Student: Which surface of the target does the binder cover?

Tutor: A mostly helical face of bacterial ribosome-associated translation inhibitor RaiA, where lysines and arginines lie beside acidic and hydrophobic residues. All structures and binding effects here are computed, not measured.

Student: The target sequence is: MIEAITITGIKYDLDDTTKKYVTKKIGRLDRYLPKHARKSVTADVRLKEVNKDHGNKYEAEVVLTVPGGVVEASDSTVNMLAAVDIVEMKLMTQLRKYKQATMPHVGSRGVLSRFKRSYARES

The starting nanobody, numbered sequentially rather than by an antibody scheme, is: QVQLVESGGGLVQAGGSLRLSCAASGITDNNWELAWYRQDPGKQRALVARIRYAGLALYDDSVKGRFTISRDNAKNTVHLQMNSLKPEDTAVYYCNADHEFGDDEYWGQGTQVTVSS

The predicted pose of the binder on its target:
């Protein structure tokens, strides 16, 4: 579980139930990181009451700081916990791409070994 | 204790359909998220779809438009309708129940789905 999580309410009264939900959903995102990134990842969660008119009144914004960069998502809806669910799903998708991008076996599109090219052309 | 029993797996040809079902017993309140995960050999379990009691469903990008998760709250069952199946959908599928506000998480034993070309 991500241990360094900061949860901030911005014009939004942050209660213990919402803190528990966010800590659980966002805190489990380390499952989608490579092993070396899991201990250094941090999460900044901002929960906002925004548009008071029709539409989506609640926005969740999450920024994950990982080795080599930042992974972030936001969304708004009529329900704060639903906004958190959508943001968590967006982050899962981005973390899978981050993990794949840090895996070494497919990295060199412009650098081909002479043996690989020669062998493939002979067959 | 929550117990999860999957059914509906099997062998199907590419382009075919299957419907997975999971019966959840021991659900104590309306704060349980139900989900389907898949596991490929040598890999970590990956989320396929999940649904909250209120019916908000979320899907992995690879299955959007082909799979539909649904739940029957009166029977405490969750279903995964799998359409337009591809050989790459071959995996063991697991039912999952996770309490939204607690540390309680439960897994079924899994059901094999095999899609032949």
């Amino acid at each position: 579980m991500i241990e360094a999580i900061t949860i901030t309410g911005i014009k939004y009264d942050l209660d213990d139930t919402t803190k528990k939900y966010v800590t659980k959903k966002i805190g489990r995102l380390d499952r989608y990181l490579p092993k070396h990134a899991r201990k250094s990842v941090t999460a900044d969660v901002r929960l906002k009451e925004v548009n008071k008119d029709h539409g989506n009144k609640y926005e969740a914004e999450v920024v994950l700081t990982v080795p080599g960069g930042v992974v972030e998502a936001s969304d708004s809806t009529v329900n704060m916990l639903a906004a958190v669910d959508i943001v968590e799903m967006k982050l899962m998708t981005q973390l899978r791409k981050y993990k794949q991008a840090t895996m070494p076996h497919v990295g060199s599109r412009g650098v081909l070994s002479r043996f690989k090219r020669s062998y493939a052309r002979e067959s | 204790q929550v117990q999860l029993v999957e059914s509906g797996g099997g062998l199907v040809q590419a382009g075919g359909s299957l419907r997975l079902s999971c019966a959840a017993s021991g659900i104590t309140d309306n704060n349980w998220e139900l989900a389907w995960y898949r596991q490929d050999p040598g890999k970590q379990r990956a989320l396929v779809a999940r649904i909250r009691y209120a019916g908000l469903a979320l899907y992995d990008d690879s299955v959007k438009g082909r799979f539909t998760i649904s739940r029957d709250n009166a029977k405490n069952t969750v279903h995964l309708q799998m359409n337009s199946l591809k050989p790459e959908d071959t995996a063991v599928y697991y039912c999952n129940a996770d309490h939204e506000f607690g540390d309680d998480e439960y897994w079924g034993q899994g059901t094999q789905v095999t899609v032949s070309s």

Sort L56R with D98M into one of three bins: stronger binder, weaker binder, or no change.

Tutor: Weaker binder, as predicted, so the start remains the parent sequence. Binder L56 packed against target A82, and D98 formed salt bridges with target K24 and R28. The design cannot be placed reliably; losing that charge pairing may contribute.

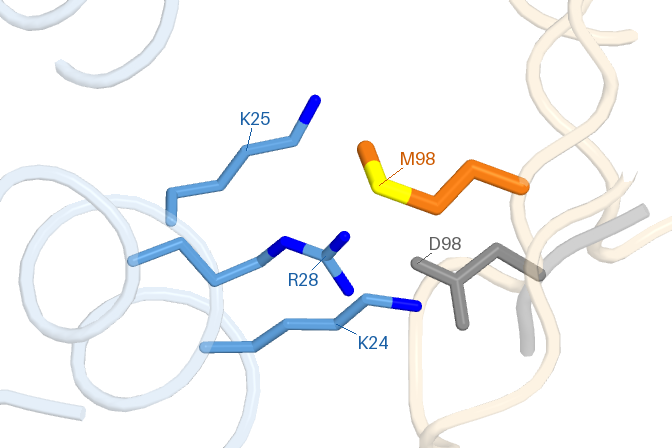
D98M near target K24, K25 and R28, with the old side chain gray, the new orange and target residues blue. These views use one predicted model apiece and draw its polar contacts as dashes; the text goes by what most predictions agree on, which may be fewer bonds.

Student: Does L56F with L58N weaken or strengthen the association?

Tutor: Strengthens it in the model, and both mutations carry forward. The larger F56 reaches target N79 as well as A82, while N58 keeps target M89 but loses D85. Extra ring packing may outweigh that loss.

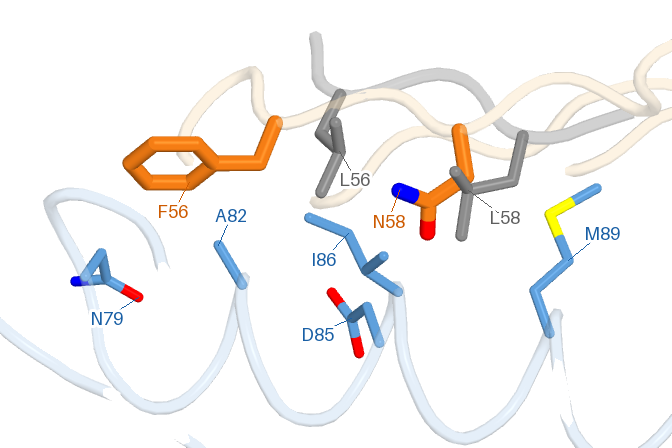
L56F and L58N beside target N79, A82, D85, I86 and M89.

Student: Is binding lower or higher after R50Q, R52A, Y59F and F101Y?

Tutor: Far lower, by prediction, with no dependable pose. Binder R50 and R52 paired with target E88 and D85 respectively, so removing both positive charges plausibly hurts.

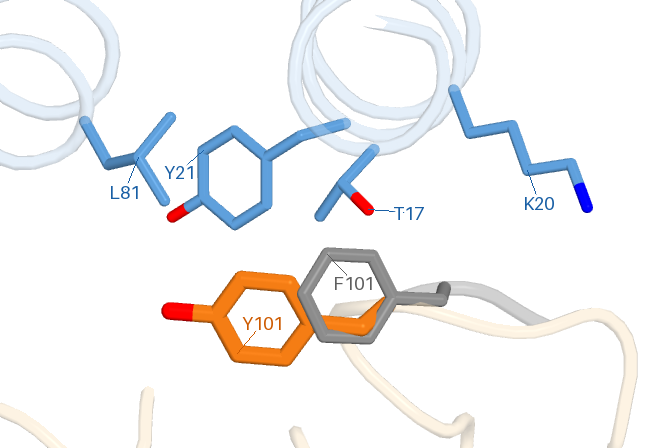
F101Y beside target T17, K20, Y21 and L81.

Student: What's the binding verdict on E33L with F56L?

Tutor: Unfavorable: much weaker predicted binding, and an uncertain placement. Leucine can replace neither E33's salt bridge to target K25 nor the broad ring against target N79 and A82.

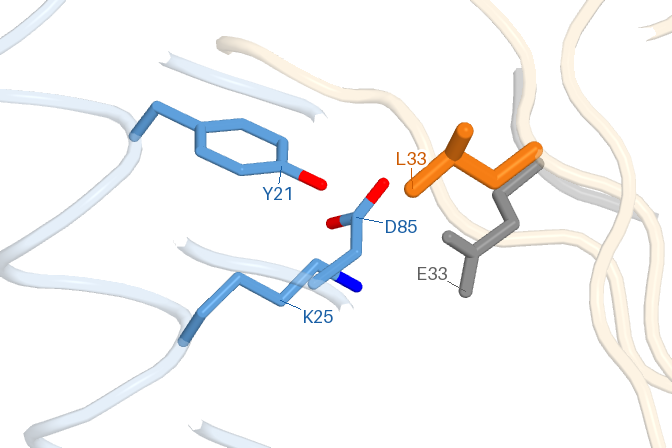
E33L near target Y21, K25 and D85.

Student: How would you describe the impact of E100I?

Tutor: Negative, most likely, going by the model. Both side chains touch target Y21, though binder R52 loses target L81. The contacts explain little; perhaps an acid better suits the target's nearby lysines.

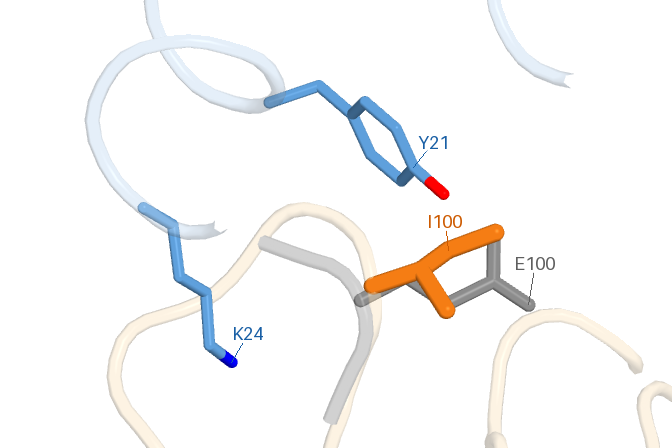
E100I beside target Y21 and K24.

Student: Do R52N, N58L, E100D and G102S push affinity up or down?

Tutor: Up, the prediction says, making this the parent sequence. Restored L58 packs against target D85, I86 and M89, D100 adds a salt bridge to target K25, and S102 keeps the backbone hydrogen bond to target K24. Position 52 gives up its bridge to target D85, apparently affordably. No single mutation can take the credit.

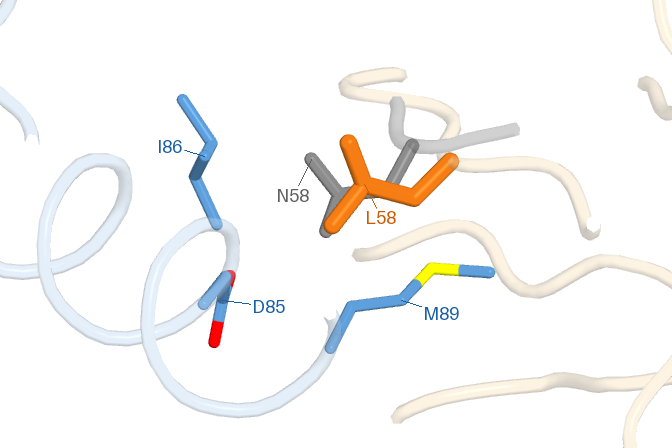
N58L beside target D85, I86 and M89.

Student: Which bin fits E33Y, F56Y, F101Y and E105Q: stronger, weaker or unchanged?

Tutor: Much weaker, computationally, with no trustworthy pose. Binder E33 paired with target K25 and R28, and E105 with target R31. Both charges disappear, while two packing rings gain polar hydroxyls.

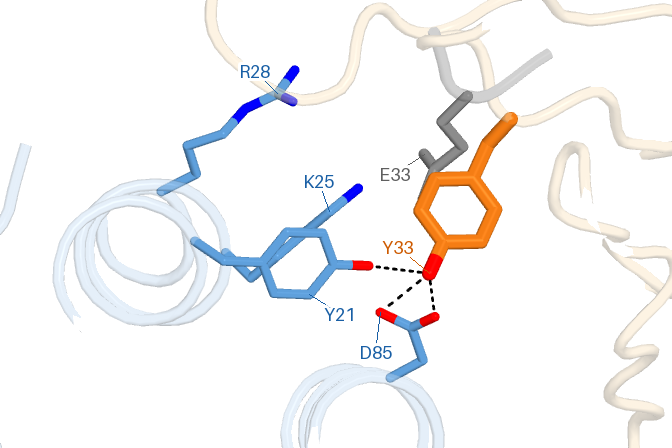
E33Y near target Y21, K25, R28 and D85.

Student: Does R50W with Y59M weaken or strengthen the association?

Tutor: Weakens it greatly in the model, leaving the placement unresolved. Binder R50 bridged target D85 and E88, which bulky, neutral tryptophan cannot do. Y59 only grazed target M89, making its mutation the lesser suspect.

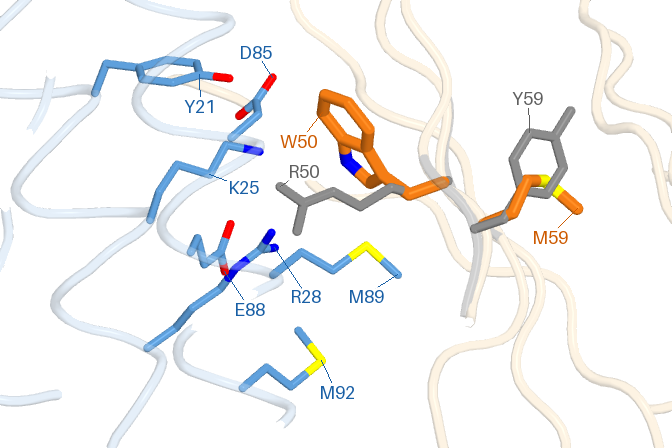
R50W and Y59M overlaid on the parent pose, near target D85, E88 and M89.

Student: Is binding lower or higher after F56L alone?

Tutor: Lower, as computed. Leucine keeps target A82 but loses I86, and binder R50 loses its bridge to target D85. This suggests phenylalanine's extra reach matters.

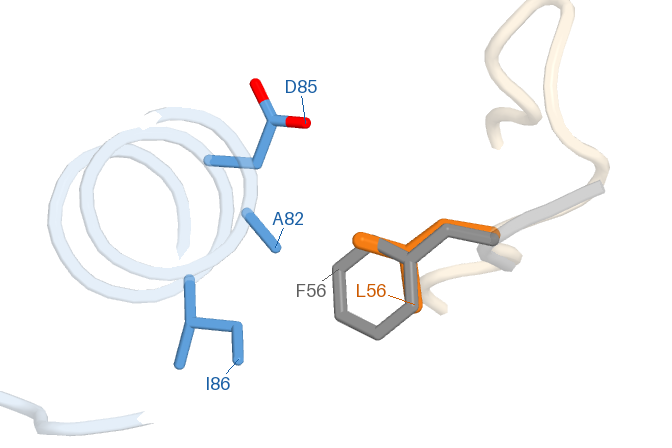
F56L beside target A82, D85 and I86.

Student: What's the verdict on L58H, F101S, D103V and E105W?

Tutor: Unfavorable: far weaker expected binding, without a reliable pose. Binder L58 and F101 covered target M89 and Y21 respectively, surfaces that polar replacements probably suit poorly. The charge pairing with target R31 also goes.

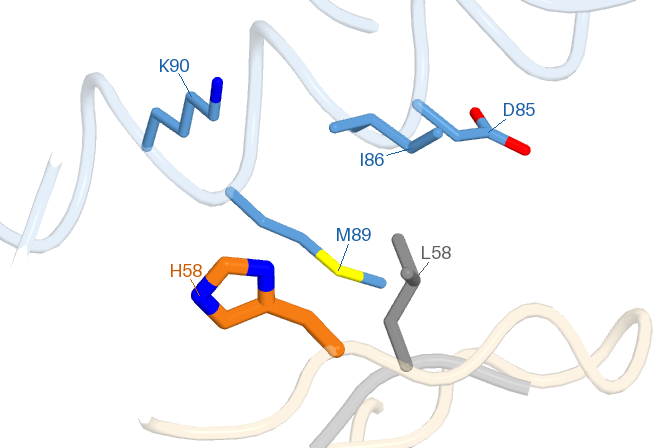
L58H near target D85, I86, M89 and K90.

Student: How would you describe the impact of R50I with D98S?

Tutor: Strongly negative, most likely; the model finds no convincing arrangement. Binder R50 paired with target D85 and E88, and D98 with target K24 and R28. Neutral replacements complement neither charged patch.

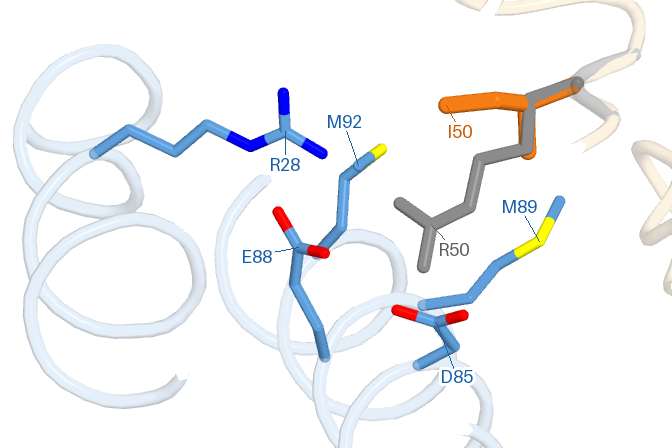
R50I overlaid on the parent pose, near target R28, D85 and E88.

Student: Do E33L, L34M, F56L and D100E push affinity up or down?

Tutor: Sharply down, by prediction, with the new contacts uncertain. F56L already hurts alone, and E33L removes a partner for target K25 and R28. Binder L34 had no consistent target contact.

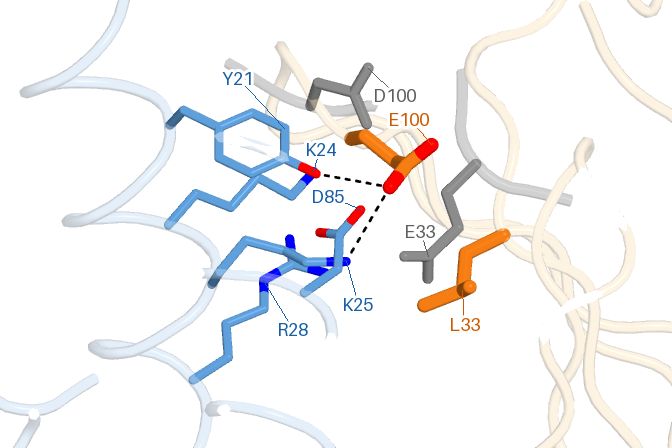
D100E and E33L near target Y21, K24, K25, R28 and D85.

Student: Sort F56I with F101V: stronger, weaker or no change?

Tutor: Much weaker in the model, which cannot place it confidently. Binder F56 covered target A82 and I86, and F101 covered target T17, K20 and Y21. Smaller, branched side chains probably cannot span those surfaces.

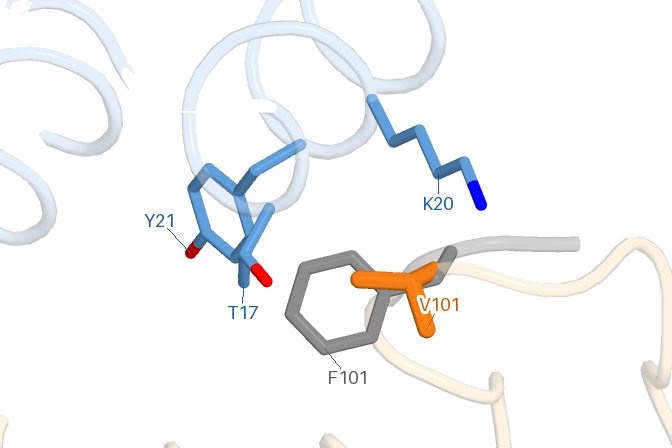
F101V beside target T17, K20 and Y21.

Student: Does D103R weaken or strengthen the association?

Tutor: Strengthens it, as modelled, and it joins the parent sequence. Aspartate only brushed target M1 and K24, whereas arginine packs against M1. Its length may explain the gain, despite binder R50 losing a hydrogen bond to target D85's backbone.

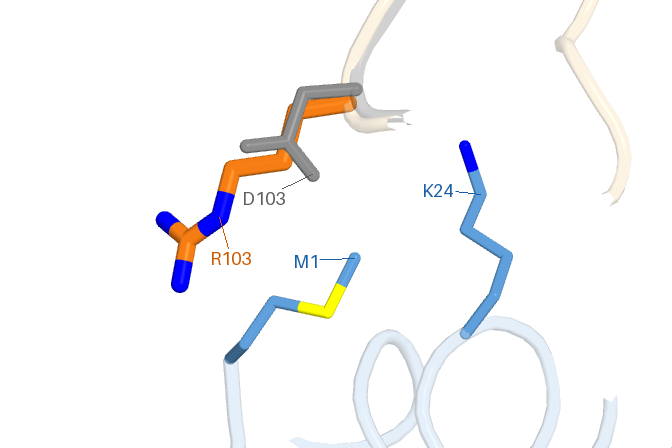
D103R beside target M1 and K24.

Student: Is binding lower or higher after N52Y, F56V, D100W and E105D?

Tutor: Predicted far lower, with no settled pose. The design removes an acid paired with target K25, shortens the one reaching target R31, and drops the ring against target I86. Any could contribute.

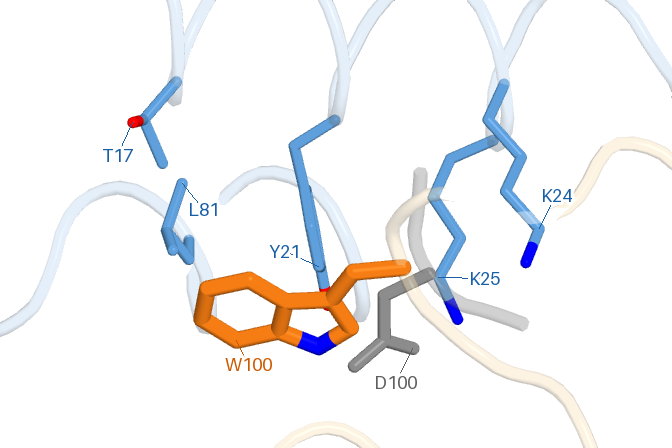
D100W near target T17, Y21, K24, K25 and L81.

Student: What's the verdict on E33D, F56L, Y59R and F101M?

Tutor: Unfavorable: much weaker computed binding, and unclear geometry. Both of the binder's packing phenylalanines go, and the shorter D33 may struggle to reach target K25 and R28.

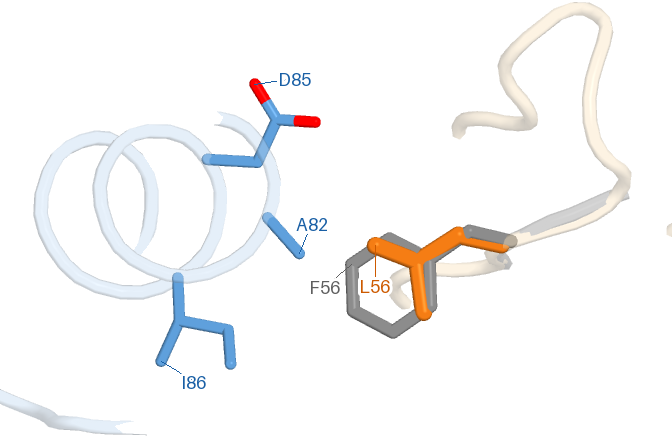
F56L overlaid on the parent pose, beside target A82, D85 and I86.

Student: How would you describe the impact of Y59H, D100N, F101L and D104I?

Tutor: Very negative, the model suggests. The binder shifts, N100 lacks the bridge to target K25, and L101 loses target T17. Binder E33 and L47 also lose target R28 and M89 respectively, so the disruption extends beyond the mutations.

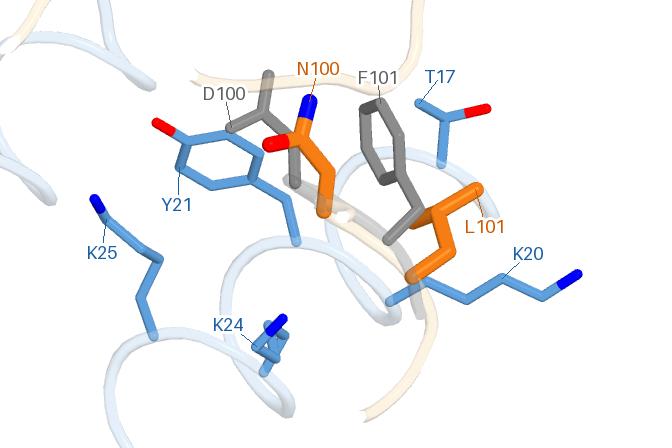
F101L and D100N beside target T17, K20, Y21, K24 and K25.

Student: Does L58N with R103E push affinity up or down?

Tutor: Far down, by prediction. N58 loses target D85 and I86, E103 merely grazes target M1 and K24, and binder F56 loses target I86. L58N appeared in an earlier improvement, so its own share is uncertain.

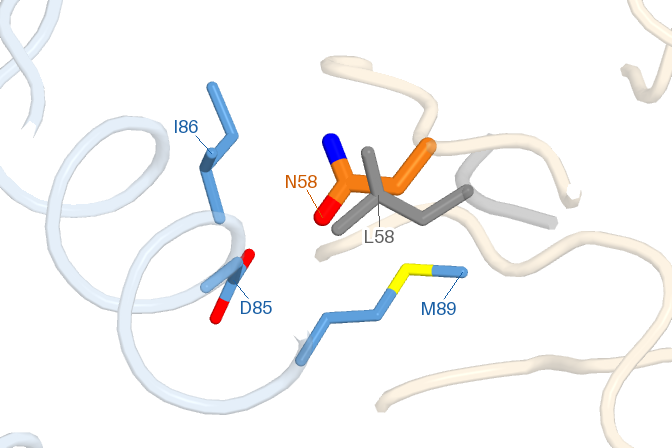
L58N beside target D85, I86 and M89.

Student: Which design is best overall?

Tutor: The one carrying R52N, L56F, E100D, G102S and D103R, predicted to bind far better than the start, with a confidently modelled interface.

Its sequence is: QVQLVESGGGLVQAGGSLRLSCAASGITDNNWELAWYRQDPGKQRALVARINYAGFALYDDSVKGRFTISRDNAKNTVHLQMNSLKPEDTAVYYCNADHDFSRDEYWGQGTQVTVSS

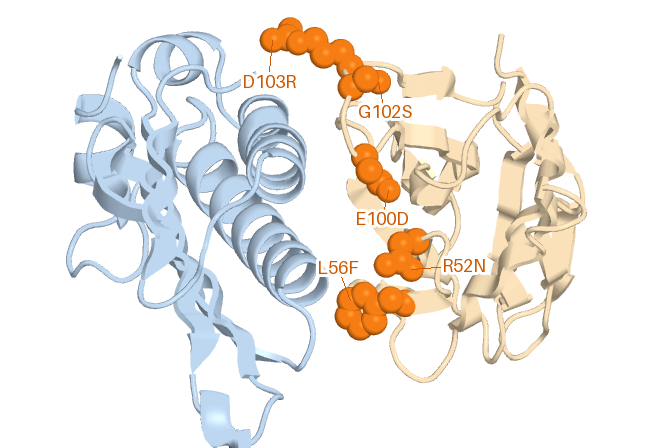
The final complex, with the target pale blue, the binder pale orange and side chains differing from the start as orange spheres.

Student: So what does this target want from a binder?

Tutor: The predictions favor matched charges: binder acids at 33, 98, 100 and 105 facing the target's K24, K25, R28 and R31, and arginine at 50 facing target D85 and E88. They also favor broad packing: F56 and L58 over target A82, I86 and M89, F101 against target T17, K20 and Y21, and a long arginine at 103 reaching target M1. Binder framework residues Q44, L47 and D60 add contacts but are untested.

Designs that neutralize those salt bridges or shrink the phenylalanines generally fare worse, so avoid both. Only positions 56, 100 and 103 have single-mutation evidence; the rest is inferred from combinations.